Biochemist: The target is the CATRA-Associated Small Protein domain-containing protein from Cryptosporangium.

Target sequence: MPGSESVSTLPAHLVDEFRHVLADLSGRWLLPSADWEAVESWVGRGEDALRTGDRDEFTQVVRELAFYGSGRAVDASRGSREGPPPRLRERTRRIIHTLRPPAHDEPR

Starting minibinder: MIEKLKKLSQEEIKKLKEFFYLQQQGRYSEEQEEIVEIGKEYMKIYLGGKSYKDLDDEEFFEVQRRIREIRAA

The two are predicted to dock like this:
Amino acid sequence: MPGSESVSTLPAHLVDEFRHVLADLSGRWLLPSADWEAVESWVGRGEDALRTGDRDEFTQVVRELAFYGSGRAVDASRGSREGPPPRLRERTRRIIHTLRPPAHDEPR
Amino acid sequence: MIEKLKKLSQEEIKKLKEFFYLQQQGRYSEEQEEIVEIGKEYMKIYLGGKSYKDLDDEEFFEVQRRIREIRAA
Repeated sequence: MPGSESVSTLPAHLVDEFRHVLADLSGRWLLPSADWEAVESWVGRGEDALRTGDRDEFTQVVRELAFYGSGRAVDASRGSREGPPPRLRERTRRIIHTLRPPAHDEPR
Repeated sequence: MIEKLKKLSQEEIKKLKEFFYLQQQGRYSEEQEEIVEIGKEYMKIYLGGKSYKDLDDEEFFEVQRRIREIRAA
């Protein structure tokens, strides 16, 4: 088997955007509980798209997640918003860690 | 390309930075509610009247990167 880079077929900049959106949701987003349920579903779809290399689905996921953080937070009603559920925070932390560029093994 | 968002004055950047900060808080005093409403109107203008859903992929991610820059400024 040739060198093992392989599994991710998604463009690195798109994966970077996913990492940034997940970091934002963990640290900055305040949303209604129902929106967190939708966000959790989108995060799961993003993980699935990473596994399958489905670029169109992954792009849609990243855009939908970023939309929750950008557009809905601007329009959100007062007093109903909360941070991410603890299980989602932990899940996104693990995804971000997995998606960090590997410590590239420069032989020098 | 969202050119207006790239060509903000320092005063506009300062106002958007405060707007983005308040959106993170999720709670607003009466004065801060006005800042949030003004910020929403300016973002609509800066996006050329488009909603976030109407941006193509390149525009969308450029806007996201720019918002991160403004927050950090």

Structural biologist: All structures and binding effects here are computed predictions, not laboratory measurements.

Biochemist: The first trial is Phe60→Tyr, in the binder's third helix, where the ring rests against target Arg63 and Ala66. How does it affect recognition?

Structural biologist: Predicted recognition suffers badly, and no reliable bound arrangement emerges. Tyrosine adds only a hydroxyl, so the site may lack room or a partner for it. The starting design remains our template, the best design so far.

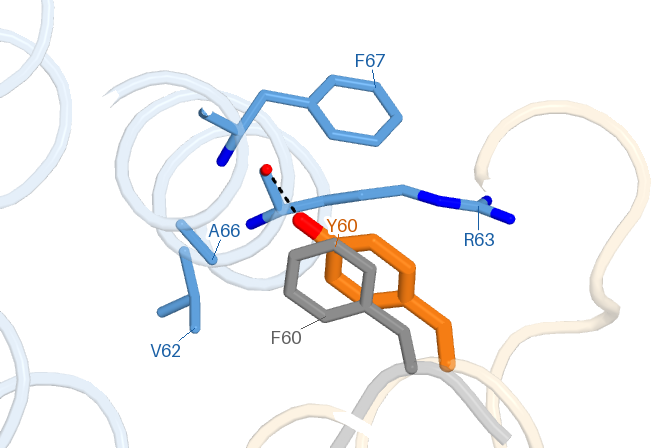
Phe60→Tyr near target Arg63 and Ala66, with the old side chain gray, the new one orange and target residues blue. Throughout, dashed lines are the polar contacts of just the one model drawn; only those that persist from model to model count as bonds in the text.

Biochemist: Next, Phe60→Tyr comes with Tyr52→Gln. Binder loop residue Tyr52 lies against target Phe67 and Ser70, and its backbone hydrogen-bonds to Arg63. How would you categorise the pair?

Structural biologist: Strongly affinity-reducing in the prediction, again without a dependable complex. Phe60→Tyr is already damaging alone, so we learn little about glutamine.

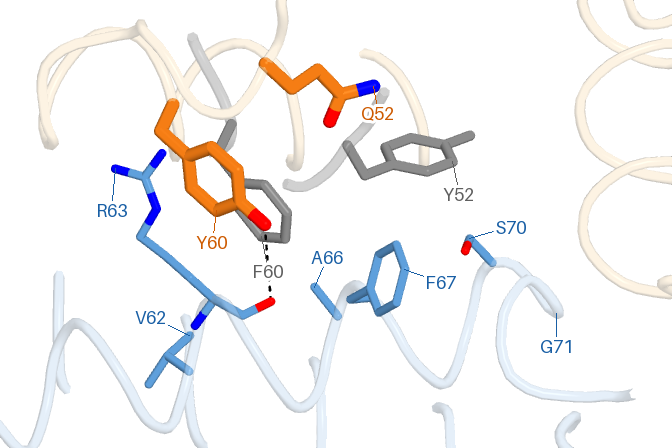
Phe60→Tyr and Tyr52→Gln beside target Arg63, Ala66, Phe67 and Ser70.

Biochemist: Take Gln25→Arg with Ile67→Lys. Gln25, in the binder's first helix, grazes target Leu30; Ile67, in the third, has no lasting contact. Is this variant preferred over the template?

Structural biologist: Yes, it is predicted to bind better and becomes the template. Arg25 hydrogen-bonds to the backbone of target Arg28 and leans on Leu30, while Lys67 hydrogen-bonds to target Ser70. Binder Gln23 also engages Ser70 and Gln24 meets target Trp29, though binder Gln64 leaves target Ala66. Long side chains with hydrogen-bond donors may help seat both helices, but neither mutation can take sole credit.

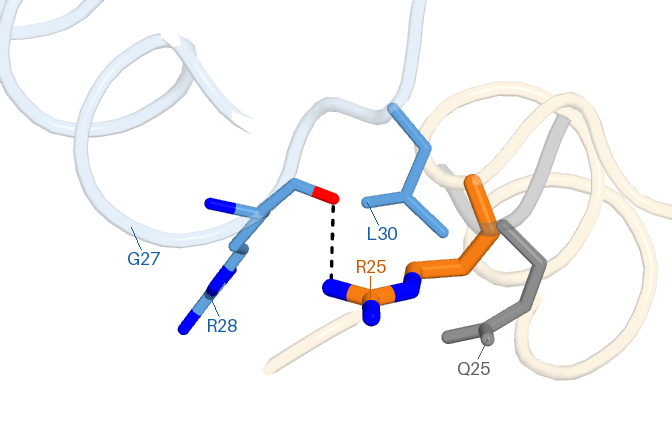
Gln25→Arg near target Arg28 and Leu30, with the old binder superimposed on the new pose.

Biochemist: Is binding impaired by Leu55→Glu with Asp57→Ile? The backbone of binder loop residue Leu55 hydrogen-bonds to target Arg63. Asp57, in the third helix, forms a salt bridge with that arginine and touches Thr59.

Structural biologist: Yes, predicted binding is severely impaired, with no trustworthy placement. Isoleucine cannot form the salt bridge, and glutamate might unsettle the loop; either could be responsible.

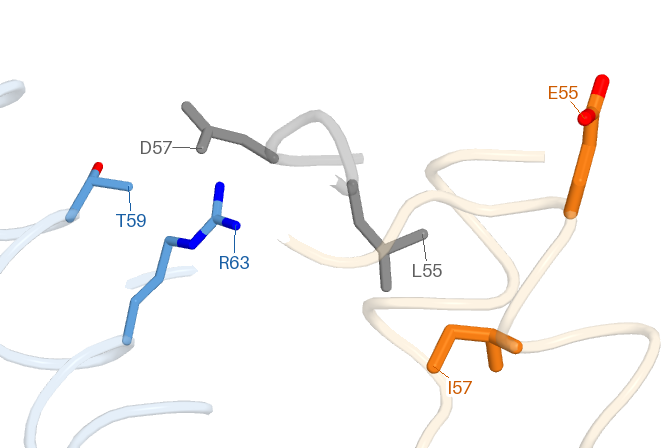
Leu55→Glu and Asp57→Ile near target Thr59 and Arg63, overlaid on the template's pose.

Biochemist: Now Leu55→Glu accompanies Phe61→Thr. Phe61, in the binder's third helix, nestles among target Leu14, Glu17, Thr59, Val62 and Arg63. Does the binder hold on any differently?

Structural biologist: Yes, it is predicted to lose much of its hold, and its position becomes uncertain. Threonine is probably too small to fill that partly hydrophobic pocket, although Leu55→Glu clouds the attribution.

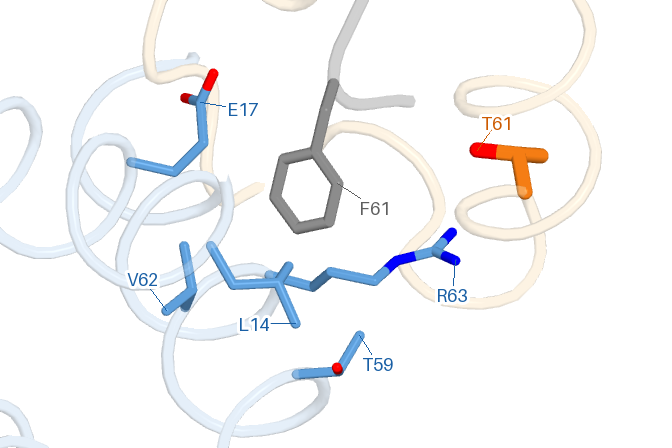
Phe61→Thr among target Leu14, Glu17, Thr59, Val62 and Arg63, overlaid on the template's pose.

Biochemist: What does Phe60→Glu do to recognition? In this template, the ring contacts target Arg63, Ala66 and Phe67.

Structural biologist: Computed recognition drops sharply, leaving no convincing complex. A nearby arginine does not guarantee a home for an acid. Taken with tyrosine, this suggests the site wants a wholly nonpolar side chain.

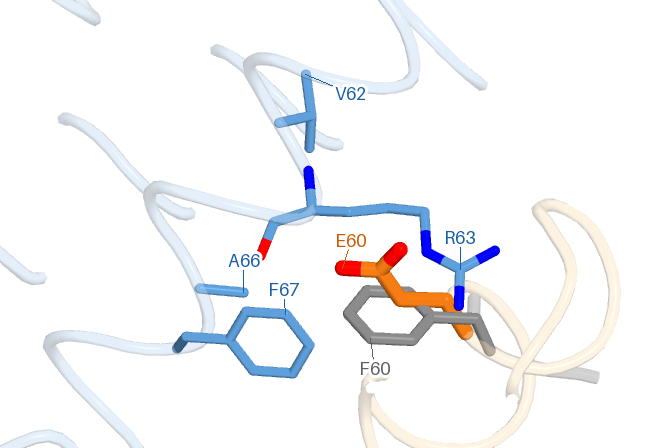
Phe60→Glu beside target Arg63, Ala66 and Phe67, overlaid on the template's pose.

Biochemist: Categorise Gln24→Glu, in the binder's first helix. The glutamine hydrogen-bonds to target Asp24, rests on Arg28 and Trp29, and makes a backbone-to-backbone hydrogen bond with Leu30.

Structural biologist: Affinity-enhancing in the prediction, so it joins the template. Glu24 keeps the packing and backbone bond and adds a salt bridge to target Arg28, which binder Arg71 now also rests against. That attraction apparently outweighs trading the hydrogen bond to target Asp24 for a like-charge approach.

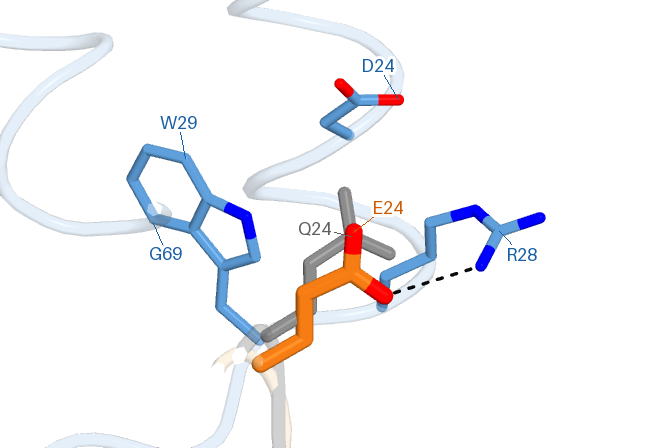
Gln24→Glu near target Asp24, Arg28 and Trp29.

Biochemist: Consider Gly26→Asn, Phe61→Lys and Arg71→Thr. The backbone of binder loop residue Gly26 bonds to target Arg81, and Phe61 fills its pocket. Arg71, in the third helix, pairs with target Asp24 and lies against the like-charged Arg28. Is this variant preferred?

Structural biologist: No, the template is predicted to bind far better; the variant has no credible docking. Burying lysine beside target Leu14 and Val62 could be costly, as could losing Arg71's salt bridge or glycine's flexibility.

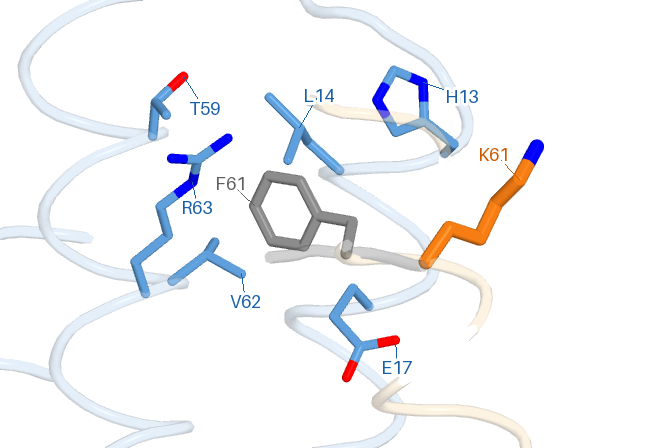
Phe61→Lys among target Leu14, Glu17, Val62 and Arg63.

Biochemist: Do Glu33→Met and Arg68→Tyr impair binding? Glu33, in the binder's second helix, has no persistent target contact. Arg68, in the third, forms a salt bridge with target Glu17 and lies on His20.

Structural biologist: Yes, predicted binding is impaired. Tyr68 still meets His20 but gives up the salt bridge, while Met33 stays clear of the target. The missing charge is the likelier cause, though it isn't isolated.

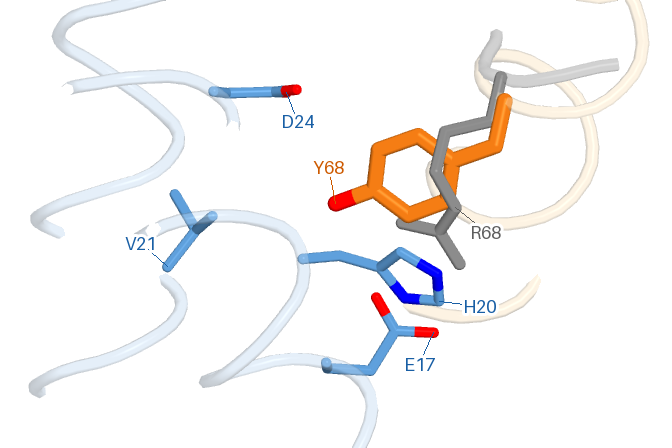
Arg68→Tyr beside target Glu17 and His20.

Biochemist: Suppose we swap in Tyr52→Phe, Leu55→Phe and Arg68→Lys. The first two old residues bond to target Arg63 through their backbones, Tyr52 also touches Phe67 and Ser70, and Arg68 engages Glu17 and His20. Does the hold change?

Structural biologist: Yes, the predicted hold is much weaker. Yet both backbone bonds survive, and Lys68 keeps arginine's partners. Only position 52's contact with target Phe67 disappears, which hardly explains so large a drop.

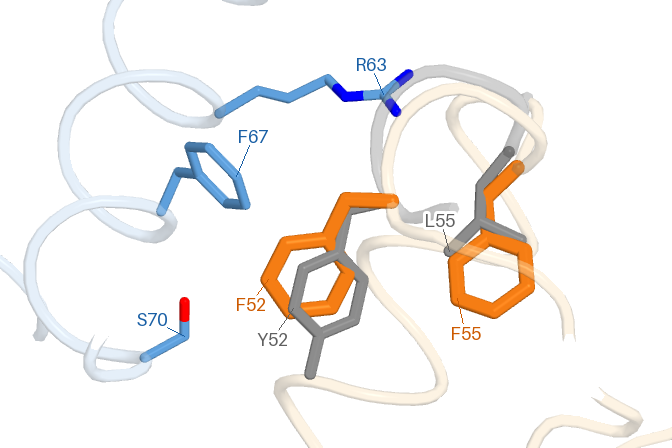
Tyr52→Phe and Leu55→Phe near target Arg63, Phe67 and Ser70.

Biochemist: How does recognition respond to Gly26→Trp, Asp57→Arg and Arg68→Lys? The old residues supply, respectively, the backbone bond to target Arg81 and the salt bridges to Arg63 and Glu17.

Structural biologist: It suffers greatly in the prediction, with no settled binding mode. Arg57 would face target Arg63 with the same charge, and tryptophan might crowd the loop. The individual effects can't be separated.

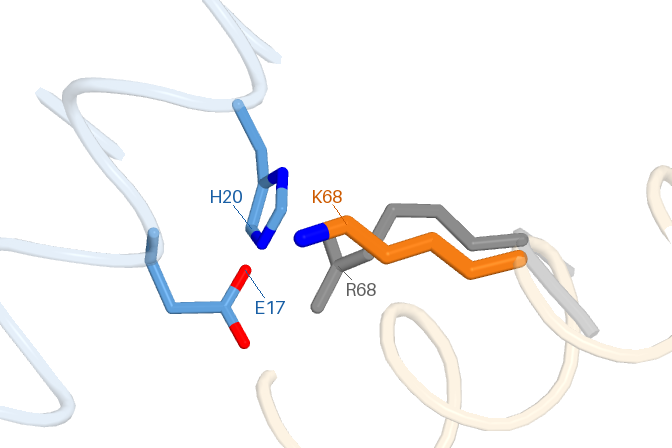
Arg68→Lys near target Glu17 and His20, overlaid on the template's pose.

Biochemist: Where would you class Gln23→Tyr, Glu24→Asn and Phe60→Trp together? Gln23, in the binder's first helix, bonds to target Ser70's backbone and touches Gly71. Glu24 pairs with target Arg28, and Phe60 rests on Arg63 and Ala66.

Structural biologist: As heavily affinity-reducing, by prediction, without a reliable complex. Asparagine forfeits the salt bridge, and the two larger side chains may not fit.

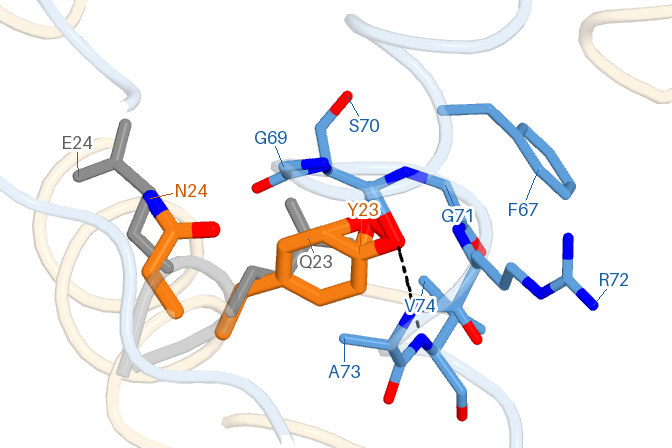
Gln23→Tyr and Glu24→Asn with target Phe67, Ser70 and Gly71.

Biochemist: Would Lys14→Glu, Tyr28→Asn and Lys40→Leu be preferred over the template? Lys14, in the binder's first helix, makes no regular target contact. Loop residue Tyr28 rests on target Val74, which Lys40, in the second helix, just brushes.

Structural biologist: Yes, this variant is predicted to bind far better, and it becomes the template. None of the new residues consistently touches the target. Binder Gly26 and Lys67 lose their hydrogen bonds, and binder Arg27 approaches the like-charged target Arg81, so the contacts don't explain the gain. The binder's own fold or charge balance might.

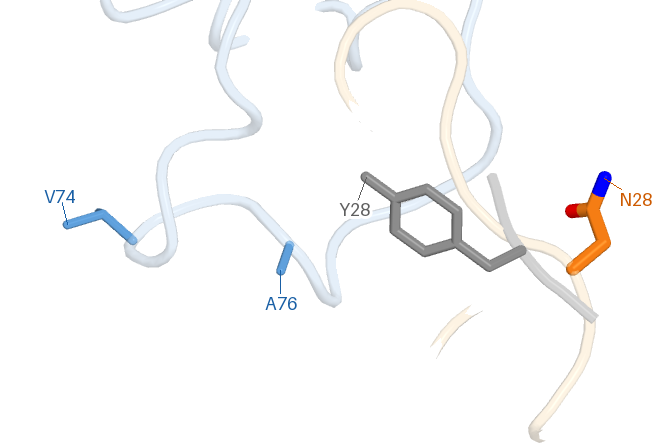
Tyr28→Asn near target Val74 and Ala76.

Biochemist: Is binding impaired by Glu24→Lys, Lys53→Gln and Arg71→Lys? Binder Glu24 pairs with target Arg28, loop residue Lys53 lies on target Phe67, and Arg71 pairs with target Asp24.

Structural biologist: Yes, drastically in the prediction, and the placement is doubtful. Lys24 would turn attraction to Arg28 into repulsion, which fits the earlier benefit of glutamate, but the other mutations may contribute.

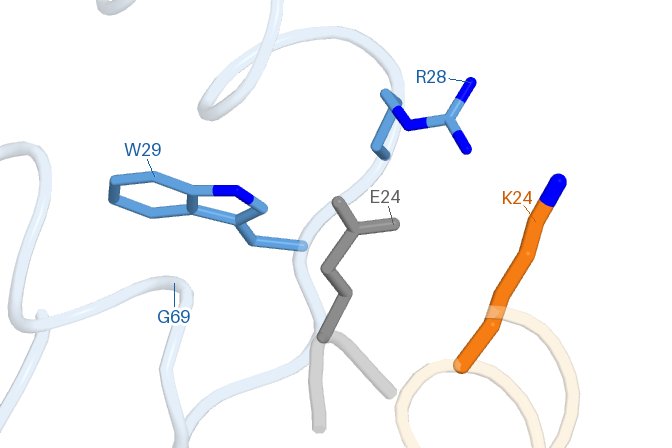
Glu24→Lys beside target Arg28 and Trp29, overlaid on the template's pose.

Biochemist: Do Arg25→Gln and Gln64→Ser alter the hold? Binder Arg25 bonds to target Arg28's backbone and leans on Leu30. Gln64, in the third helix, only skims target Glu17 and Ala66.

Structural biologist: Yes, the modelled hold weakens. Gln25 keeps both contacts, and Ser64 skims only Glu17. Binder Lys53 takes over Tyr52's backbone bond to target Arg63, and Lys67 regains its bond to target Ser70. Nothing there clearly accounts for the decline.

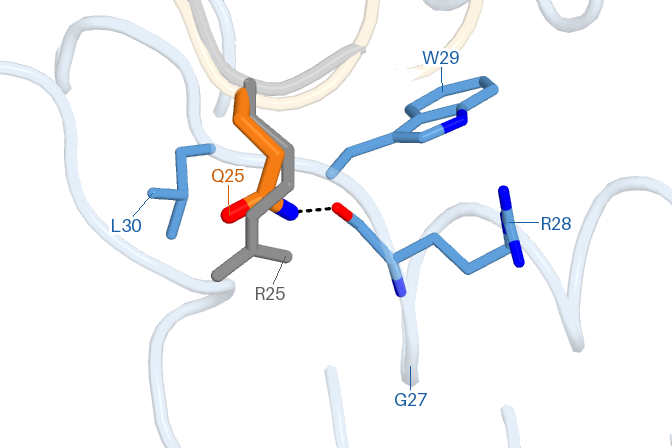
Arg25→Gln near target Arg28 and Leu30.

Biochemist: What happens to recognition with Asp56→Glu and Phe60→Ala? Binder loop residue Asp56 scarcely reaches target Arg63, while Phe60 presses on Arg63 and Ala66.

Structural biologist: Predicted recognition falls steeply, and no clear complex forms. Removing the ring probably leaves a gap, consistent with this position's sensitivity, though Asp56→Glu isn't tested alone.

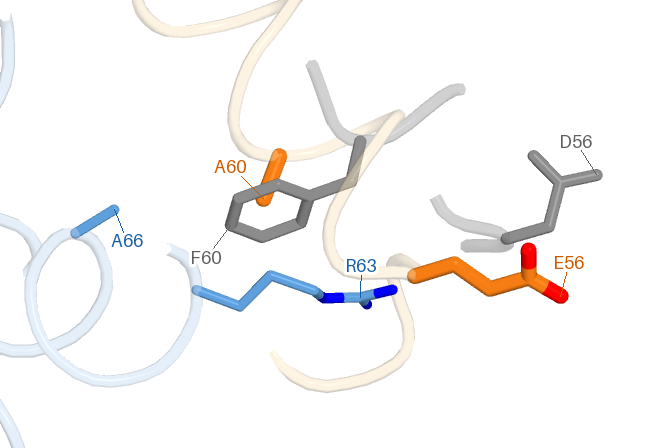
Phe60→Ala and Asp56→Glu near target Arg63 and Ala66, overlaid on the template's pose.

Biochemist: How would you categorise Arg25→Phe, replacing the arginine that engages target Leu30 and Arg28's backbone?

Structural biologist: Strongly affinity-reducing, as computed. Phe25 rests on Arg28 but loses the hydrogen bond and the Leu30 contact. New bonds from binder Gln64 and Lys67 to target Ser70 don't compensate. The site seems to suit a flexible donor, with arginine's length or charge perhaps adding something over glutamine.

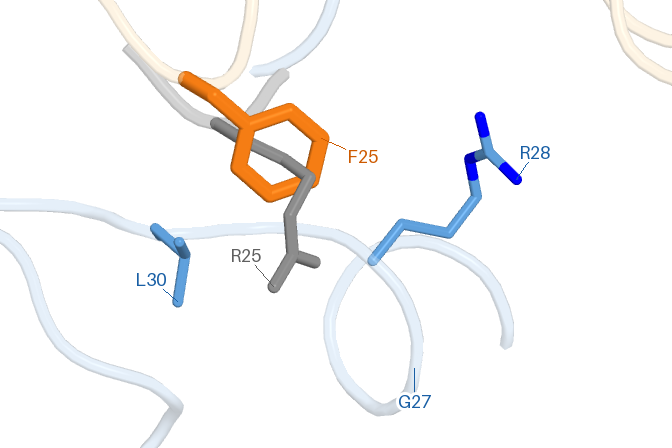
Arg25→Phe beside target Gly27, Arg28 and Leu30.

Biochemist: Would Arg68→Phe be preferred? The binder's arginine pairs with target Glu17 and lies on His20.

Structural biologist: No, the template is expected to bind far better, and the variant can't be placed reliably. Like tyrosine, phenylalanine cannot form the salt bridge. Charge may not be everything, since the lysine variants also fare poorly, albeit with other mutations.

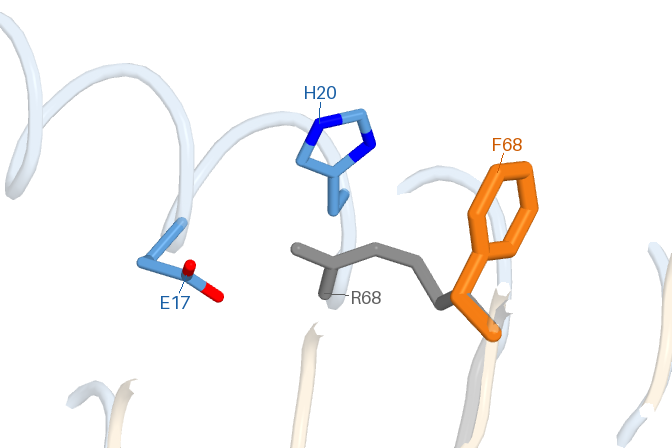
Arg68→Phe near target Glu17 and His20, overlaid on the template's pose.

Biochemist: Which design is best overall, and what does this target want?

Structural biologist: The one carrying Lys14→Glu, Gln24→Glu, Gln25→Arg, Tyr28→Asn, Lys40→Leu and Ile67→Lys. It is predicted to bind far better than the start, with a confidently modelled interface.

Final sequence: MIEKLKKLSQEEIEKLKEFFYLQERGRNSEEQEEIVEIGLEYMKIYLGGKSYKDLDDEEFFEVQRRKREIRAA

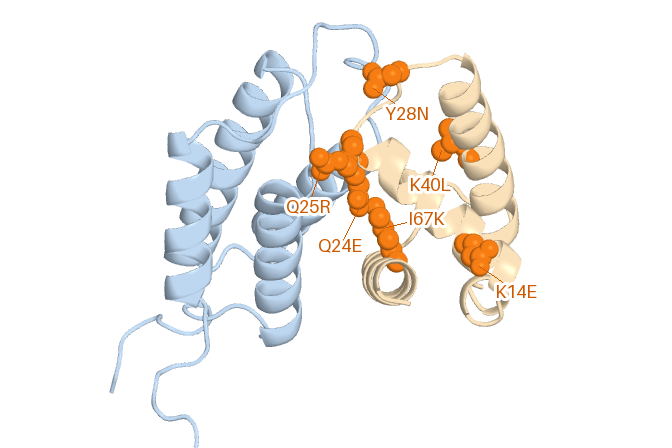
The whole final complex, with the target pale blue, the binder pale orange and side chains that differ from the start as orange spheres.

Structural biologist: The predictions favor a nonpolar centre flanked by matched charges. Binder Phe60 sits against target Arg63 and Ala66, and Phe61 fills the pocket by Leu14 and Val62. Around them, binder Asp57 pairs with target Arg63, Arg65 and Arg68 with Glu17, and Arg71 with Asp24. The binder's loop offers backbone bonds to Arg63 from Tyr52 and Leu55, while Tyr52 and Lys53 cover target Phe67.

On the first helix, they favor an acid at 24 facing target Arg28, arginine at 25 reaching that residue's backbone, and Gln23 bonding to target Ser70. Glu14, Asn28 and Leu40 are favored as a set, despite lacking steady target contacts.

The clearest predicted liabilities are tyrosine or glutamate at binder position 60 and phenylalanine at 25 or 68. Small or charged residues at 61, and losing the acids at 24 or 57, also look unfavorable, though that evidence comes only from combined mutations.